Antibody variants against bacterial ribosomal protein bL17

The target, large ribosomal subunit protein bL17: MRHQKKKVTLDRKKAPREALLKNLTASVILYEKVKTTRAKAKAVQPLVEKMITLGKKGTLTARRELLSFLPTENPVKKIMEDLGKRYAGRTGGYTRIIKLGTRQGDAAEMVTIELV

The starting antibody Fv: VH: EVQLVQSGAEVKKPGESLKISCKGSGYSFLTYIIGWVRQMPGKGLEWMGIINAFFYFDRYSPSFQGQVTISADKSITTAYLQWSSLKASDTAMYYCARSDLDDRLDYWGQGTLVTVSS VL: DIVMTQTPLSSPVTLGQPASISCRSSQSLVGKFGTRYLSWLQQRPGQPPRLLIYDASKRASGVPDRFSGSGAGTDFTLKISRVEAEDVGVYYCMQNFQYPLTFGGGTKVEIK

The predicted pose of the binder on its target:
């Protein structure tokens, strides 16, 4: 029973969406520039900013929060050991979204989301 | 079960182009990150680069930047390694390997032997 | 680039005896919070590489407990407590601390 949940049997569609947002957040942190749809970028942007803000605190409590949200350790390492220091002198606005045009097929608006 | 199945062995002449493939199955496409590793005859392993097809990210080893093209088609869960003009020194075994976000290479394809000779 | 140096180049061992393989990195592979970014791969003759150990000491799925990893900083060790015939092959260390990923030169384990 690898994925037994103690508390709640929630709508299964929420779990895949949450996994996508966590992976996208981790990828923006790790790769510093990714392509995705505008909708996904706008959903993830505040999450990335929150993660970086946690890294600036530099506390064990902040690290625990990062581990509870992010899917793997590498993005937590980067936040705690690099990004927190990198953005120490900045009070927000750690990311930007740049329009790339529409994707062929489903006409989704494509953007980059990147660390400033 | 996770499987990485690579295209078959290739025998080529210098100057020819080549595109070899690595098809993944048995895992979520949200984790479709593929690295390419070269092993020259009788030699060790060399990391060539990585692609995350879901978020359109790639990274090349400096030794391979501009020498090969790594690409993917996530609709068929397939990564590619491509040369525009092969050299005899490209003779090697080429492996693809699945990576996680922590850059662990946990599952490997069977390899594609590329032989380049005149 | 992080340079990975393995010793010995060849390790002939008597069946049933221990083997020990060393890997040294040109810089620390240990993160601020203790994670060790070092893996060990096994390549049996004629086969692709196989992940044995990740995070310096954690065995991958299906890897026998006679394989163990240890180390910190720049110095890491793979041990095989009792070498079996199926353990013949080349063993590589690999660092996943930063890009580019780099490998040691390999250590050939063979039965003498």
């Amino acid at each position: 029973m690898r994925h037994q949940k103690k508390k709640v049997t929630l709508d299964r569609k929420k779990a895949p969406r949450e996994a996508l947002l966590k992976n996208l957040t981790a990828s923006v942190i790790l790769y510093e520039k990714v392509k995705t749809t505008r909708a996904k970028a706008k959903a993830v942007q505040p999450l990335v900013e929150k993660m970086i803000t946690l890294g600036k605190k530099g506390t064990l409590t902040a690290r625990r929060e990062l581990l509870s949200f992010l899917p793997t350790e590498n993005p937590v390492k980067k936040i705690m050991e690099d990004l927190g220091k990198r953005y120490a002198g900045r009070t927000g606005g750690y990311t930007r979204i740049i329009k790339l045009g529409t994707r062929q097929g489903d006409a989704a608006e494509m953007v980059t989301i990147e660390l400033v | 079960e996770v499987q990485l199945v690579q295209s078959g062995a290739e025998v080529k002449k210098p100057g020819e182009s080549l595109k070899i493939s690595c098809k993944g199955s048995g895992y979520s496409f949200l984790t479709y990150i593929i690295g390419w590793v070269r092993q020259m005859p009788g030699k060790g392993l060399e990391w060539m680069g990585i692609i995350n097809a879901f978020f359109y990210f790639d990274r090349y080893s400096p030794s391979f930047q501009g020498q090969v093209t790594i690409s993917a088609d996530k609709s068929i869960t397939t990564a590619y390694l491509q040369w525009s003009s092969l050299k005899a020194s490209d003779t090697a075994m080429y492996y693809c390997a699945r990576s996680d976000l922590d850059d662990r290479l946990d599952y490997w394809g069977q390899g594609t032997l590329v032989t380049v000779s005149s | 680039d992080i340079v990975m140096t393995q010793t010995p180049l060849s390790s002939p061992v008597t069946l049933g005896q221990p083997a020990s393989i060393s890997c040294r990195s040109s810089q620390s592979l240990v993160g601020k919070f203790g994670t060790r970014y070092l893996s060990w791969l096994q390549q049996r003759p004629g086969q692709p590489p196989r992940l044995l150990i990740y995070d310096a000491s954690k065995r991958a799925s299906g890897v026998p407990d006679r394989f163990s990893g240890s180390g910190a900083g720049t110095d890491f060790t793979l041990k095989i407590s009792r070498v079996e015939a199926e353990d013949v092959g080349v063993y590589y260390c690999m660092q996943n601390f930063q890009y580019p990923l780099t490998f040691g030169g390999g250590t050939k384990v063979e039965i003498k």

The site is largely helical. The heavy chain's CDR-H2 covers a mostly hydrophobic patch around target L20, L24, Y31 and V34 and pairs with the strand backbone at K35. CDR-H3 meets T72, E73 and N74, where a loop enters a helix, and the light chain reaches L60, R63, K77, M80 and E81.

Antibody residues are marked HC or LC for the heavy or light chain, and unmarked residues are the target's. Numbering is sequential along each chain. Every structure and effect described here is computed, and none comes from a binding experiment. Each trial is compared with the reference, the best design up to that point.

Trial 1, HC D102N with LC Y37N, is predicted to weaken binding. In the reference, HC D102 in CDR-H3 hydrogen-bonds to T72 and the backbone of E73 and N74, while LC Y37 in CDR-L1 rests against K77. The variant cannot be placed reliably. Losing either the charge or the aromatic ring could be responsible, and neither edit is kept.

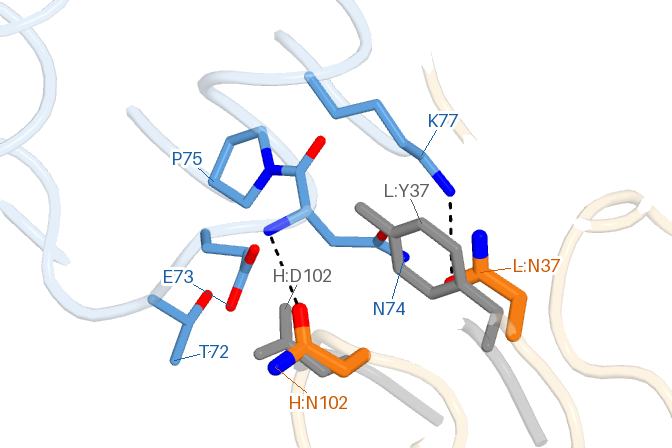
HC D102N and LC Y37N near T72, E73, N74 and K77, with old side chains gray, new ones orange and target residues blue. The close-ups each come from a single predicted structure, whose polar contacts are dashed; only those that persist from model to model count as bonds in the text.

Trial 2 combines HC F55W/D102H and is predicted to weaken binding greatly. HC F55 in CDR-H2 lies against L20, N23, L24, S27 and V34, with its backbone bonded to that of K35. No dependable pose emerges for the variant. Tryptophan may be too bulky here, and histidine may fail to reproduce the aspartate's hydrogen bonds. The starting design remains the reference.

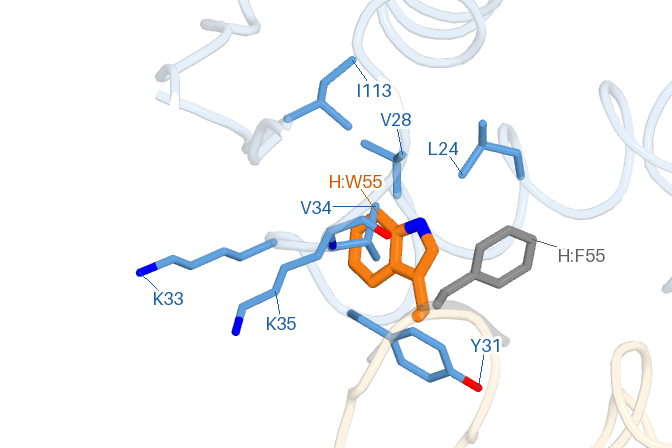
HC F55W, overlaid on the reference pose, among L24, Y31, V34 and K35.

Trial 3, HC F54L/F55A, is predicted to strengthen binding greatly. HC F54 touches only L20, whereas the leucine reaches L20, N23 and L24, surface previously covered by HC F55. The new HC A55 keeps the backbone bond to K35 and sits against Y31 and V34. HC N52 also gains a hydrogen bond to S27, and HC D100 meets T72. Removing two adjacent rings may let CDR-H2 settle more closely, though the edits cannot be credited separately. Both enter the reference.

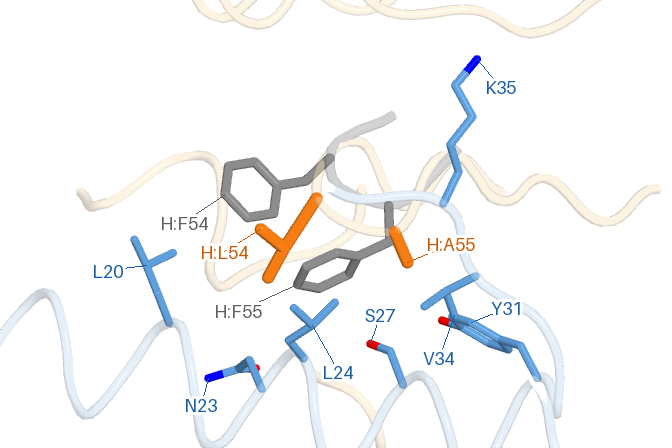
HC F54L/F55A beside L20, N23, L24, Y31 and V34.

In trial 4, HC D102L is predicted to weaken binding sharply, and it is dropped. Leucine's side chain cannot make the aspartate's hydrogen bonds to T72 and the backbone of E73 and N74. The variant has no reliable pose, but this single edit shows that the position matters. A carboxylate suits the exposed backbone amides at the start of a helix, which probably outweighs its closeness to the acidic E73 side chain.

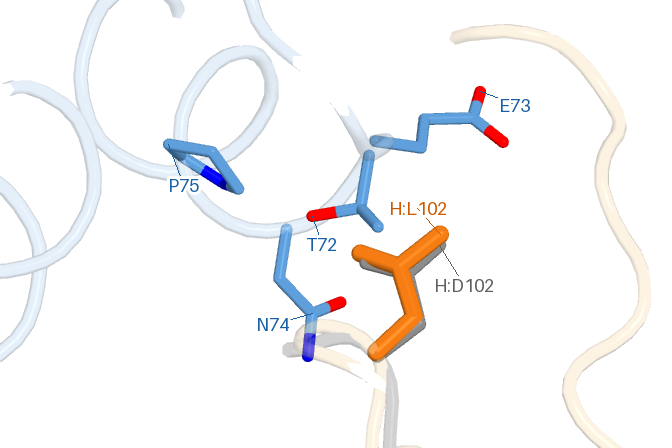
HC D102L, overlaid on the reference pose, beside T72, E73, N74 and P75.

Trial 5 makes HC T31S/A55Q, a pair predicted to weaken binding by a wide margin. In the reference, HC T31 in CDR-H1 touches A19 and N23, and HC A55 fits against Y31 and V34. The new contacts are uncertain. Serine gives up a methyl group, and glutamine puts a long polar chain where there may be little room. Neither is carried forward.

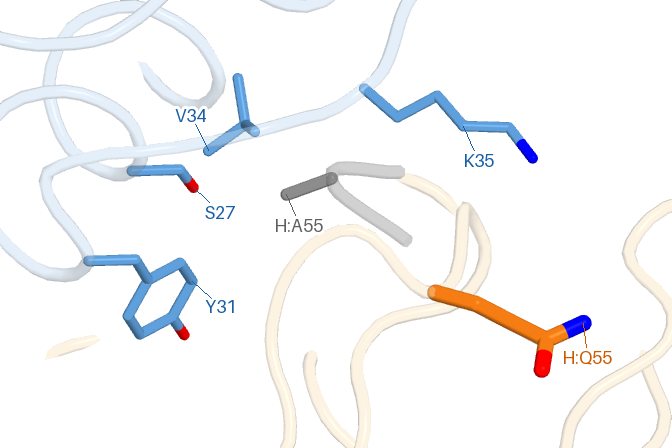
HC A55Q, overlaid on the reference pose, near S27, Y31, V34 and K35.

Trial 6, HC T31L, is predicted to strengthen binding. Leucine retains the threonine's contacts with A19 and N23 and adds L20. The longer nonpolar side chain plausibly extends the hydrophobic cover that HC L54 gives this helix. The edit joins the reference.

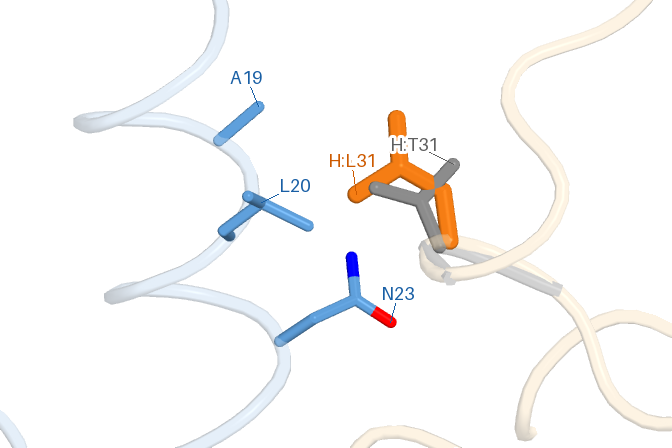
HC T31L against A19, L20 and N23.

Trial 7 pairs HC F57V with LC G31S and is predicted to strengthen binding. In CDR-H2, the phenylalanine touches only Y31, while the compact, branched valine meets both Y31 and V34. In CDR-L1, a glycine that grazes E81 becomes a serine resting on K77. LC Y37 gains a hydrogen bond to N74, although HC A55 loses touch with Y31 and LC K32 comes near the similarly charged K85. A better fit in either loop could explain the gain, and both edits are kept.

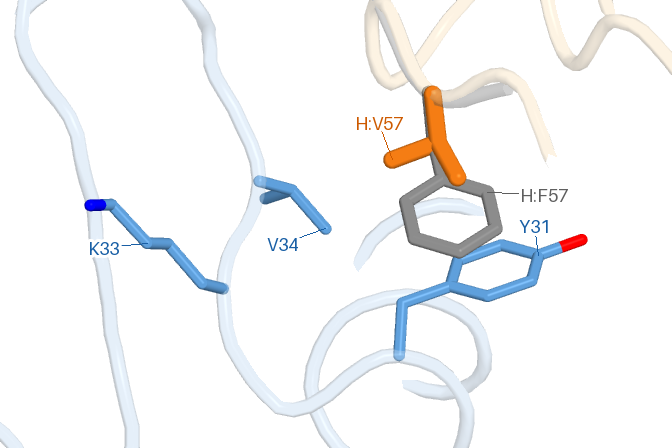
HC F57V beside Y31, K33 and V34.

In trial 8, HC A55I with LC F97Q is predicted to weaken binding severely. Isoleucine keeps the V34 and K35 contacts and adds S27 and Y31, but HC N52 loses its hydrogen bonds to those same residues and its packing against Y31. In CDR-L3, glutamine only brushes K77, where phenylalanine provides packing and a backbone hydrogen bond. The bulkier isoleucine may disturb the seating of CDR-H2, but its effect is not isolated. The reference stands.

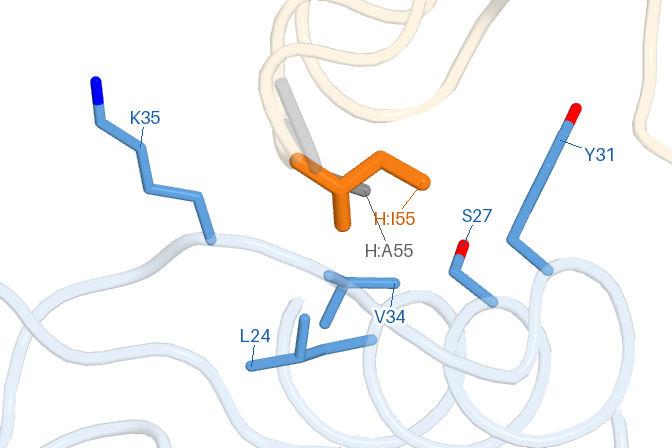
HC A55I among L24, S27, Y31, V34 and K35.

Trial 9, HC L30R/V57L, is predicted to weaken binding and is set aside. HC L30 in CDR-H1 scarcely reaches L20 and N23. Arginine makes firmer contact with L20 but brings positive charge near K40. HC L57 keeps Y31 and loses V34, and the hydrogen bond from HC N52 to Y31 disappears. Charge repulsion and a poorer fit are both plausible causes.

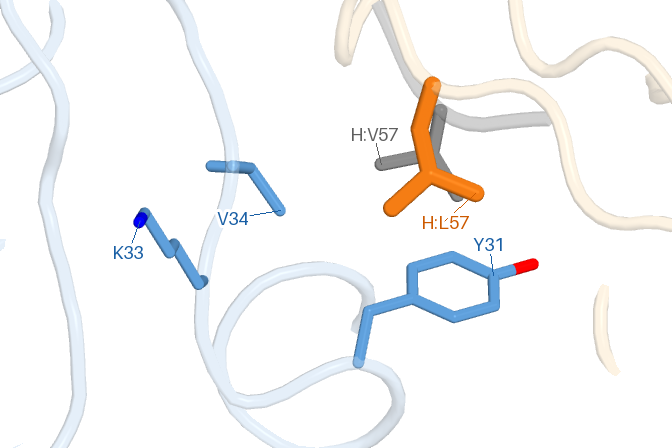
HC V57L near Y31, K33 and V34.

Trial 10 brings together HC I33F and LC F33W, which are predicted to weaken binding greatly. HC I33 in CDR-H1 lies just at the edge of Y31, while LC F33 in CDR-L1 nestles against L60, R63 and M80. Both edits add bulk, so crowding is possible, but without a trustworthy pose it cannot be assigned to either site. Both are discarded.

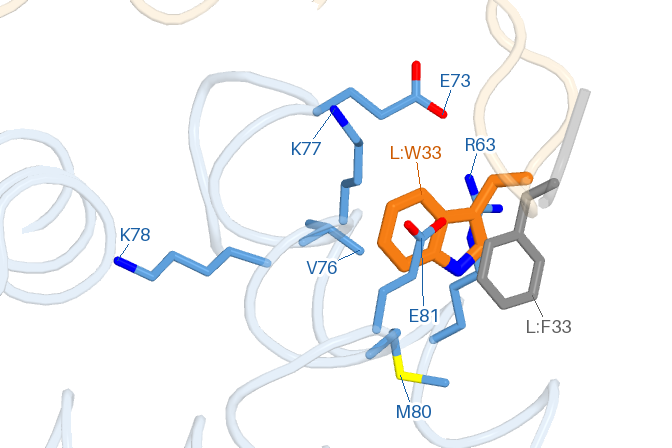
LC F33W, overlaid on the reference pose, near R63, K77, M80 and E81.

Trial 11, LC K32R, leaves predicted binding about the same. Both side chains lie against E81, and the backbone hydrogen bond to it persists. Arginine adds a bond to the M80 backbone and avoids the lysine's close approach to K85. These apparent gains bring no clear benefit, for reasons the contacts do not show, and lysine stays.

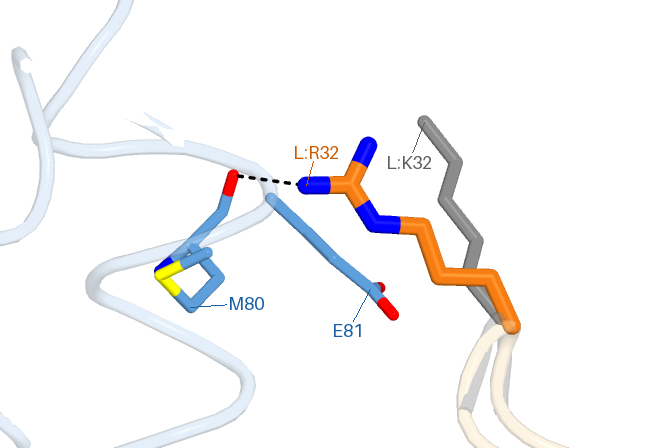
LC K32R beside M80 and E81.

With LC T35F/F97Y, trial 12 is predicted to make little difference to binding. LC F35 in CDR-L1 still leans on E73 but lacks the threonine's hydrogen bond. LC Y97 preserves both the packing and the backbone bond with K77, and LC K32 is no longer close to K85. The bond to E73 seems dispensable, unless other changes offset its loss. The reference is unchanged.

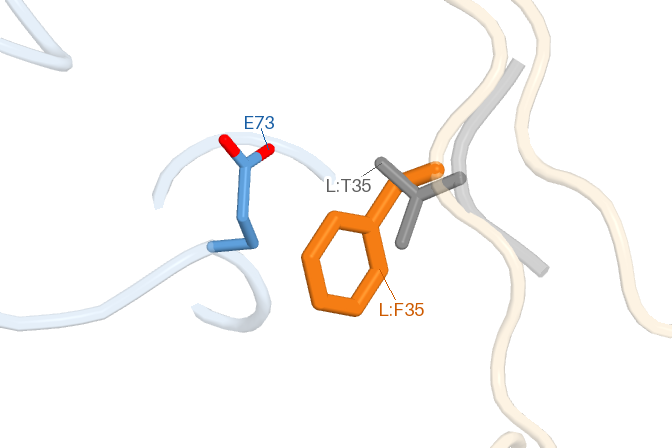
LC T35F next to E73.

Trial 13 combines HC S28D with LC F97N, and predicted binding holds roughly level. HC S28 in CDR-H1 bonds to the K13 backbone and touches A15, whereas aspartate finds no lasting partner. LC N97 hardly reaches K77. Hydrogen bonds from HC Y56 to R103 and from LC K32 to E81 are lost, while LC S31 bonds to E73 and LC F33 packs against it. One like-charge pairing, LC K32 with K85, gives way to another, HC K74 with K40. The changes may cancel, and neither edit is kept. This tolerance for losing the LC F97 ring suggests that HC A55I is the larger problem in trial 8.

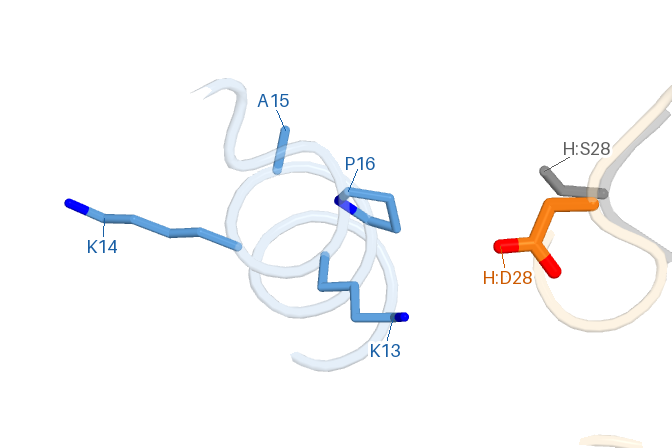
HC S28D near K13, K14, A15 and P16.

In trial 14, HC N52F is predicted to leave binding essentially unchanged. The CDR-H2 asparagine hydrogen-bonds to S27 and Y31, while phenylalanine simply rests on S27. Y31 instead gains packing from HC R59 and a hydrogen bond from LC Y99. HC L101 reaches N23, and LC Y37 loses its bond to N74. Neighbours appear able to compensate for the asparagine, so its lost bonds alone may not explain trials 8 and 9. The edit is not adopted.

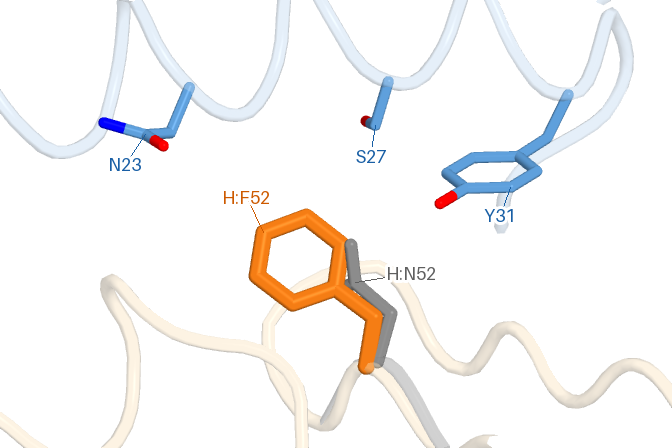
HC N52F beside N23, S27 and Y31.

The best design overall comes from trial 7 and carries HC T31L/F54L/F55A/F57V with LC G31S. Together these edits are predicted to strengthen binding greatly over the start, and the interface is modelled with confidence.

Its sequence: VH: EVQLVQSGAEVKKPGESLKISCKGSGYSFLLYIIGWVRQMPGKGLEWMGIINALAYVDRYSPSFQGQVTISADKSITTAYLQWSSLKASDTAMYYCARSDLDDRLDYWGQGTLVTVSS VL: DIVMTQTPLSSPVTLGQPASISCRSSQSLVSKFGTRYLSWLQQRPGQPPRLLIYDASKRASGVPDRFSGSGAGTDFTLKISRVEAEDVGVYYCMQNFQYPLTFGGGTKVEIK

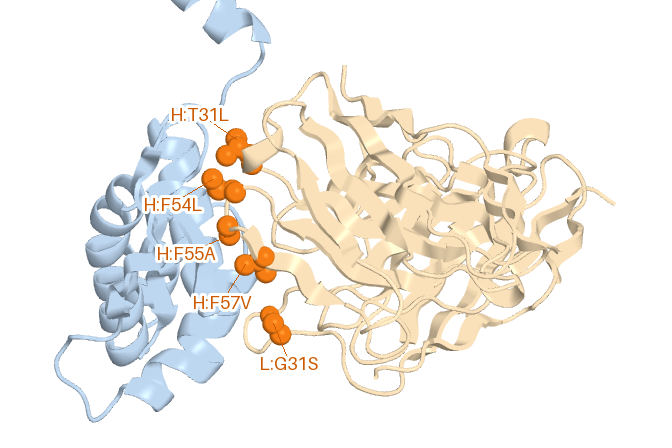
The whole final complex, with the target pale blue, the antibody pale orange and side chains that differ from the start as orange spheres.

The predictions favor aliphatic side chains of modest size on this target's hydrophobic patch: HC L31 and HC L54 over L20 and N23, and HC V57 against Y31 and V34. They favor a small residue, alanine, at HC 55, where the backbone pairs with K35. Every variant with something larger there fares worse, although each also differs at another position. The clearest polar requirement is HC D102, whose carboxylate meets the helix start at T72 to N74.

On the light chain, the favored design holds LC F33 against L60, R63 and M80, and LC Y37 and LC S31 against K77, though none of these is tested alone. HC 28, HC 52, LC 32, LC 35 and LC 97 each accept at least one substitution with little predicted change. The predictions argue against replacing HC D102 or enlarging HC A55 and, more tentatively, against positive charge at HC 30 near K40 or extra bulk at HC 57, HC 33 and LC 33.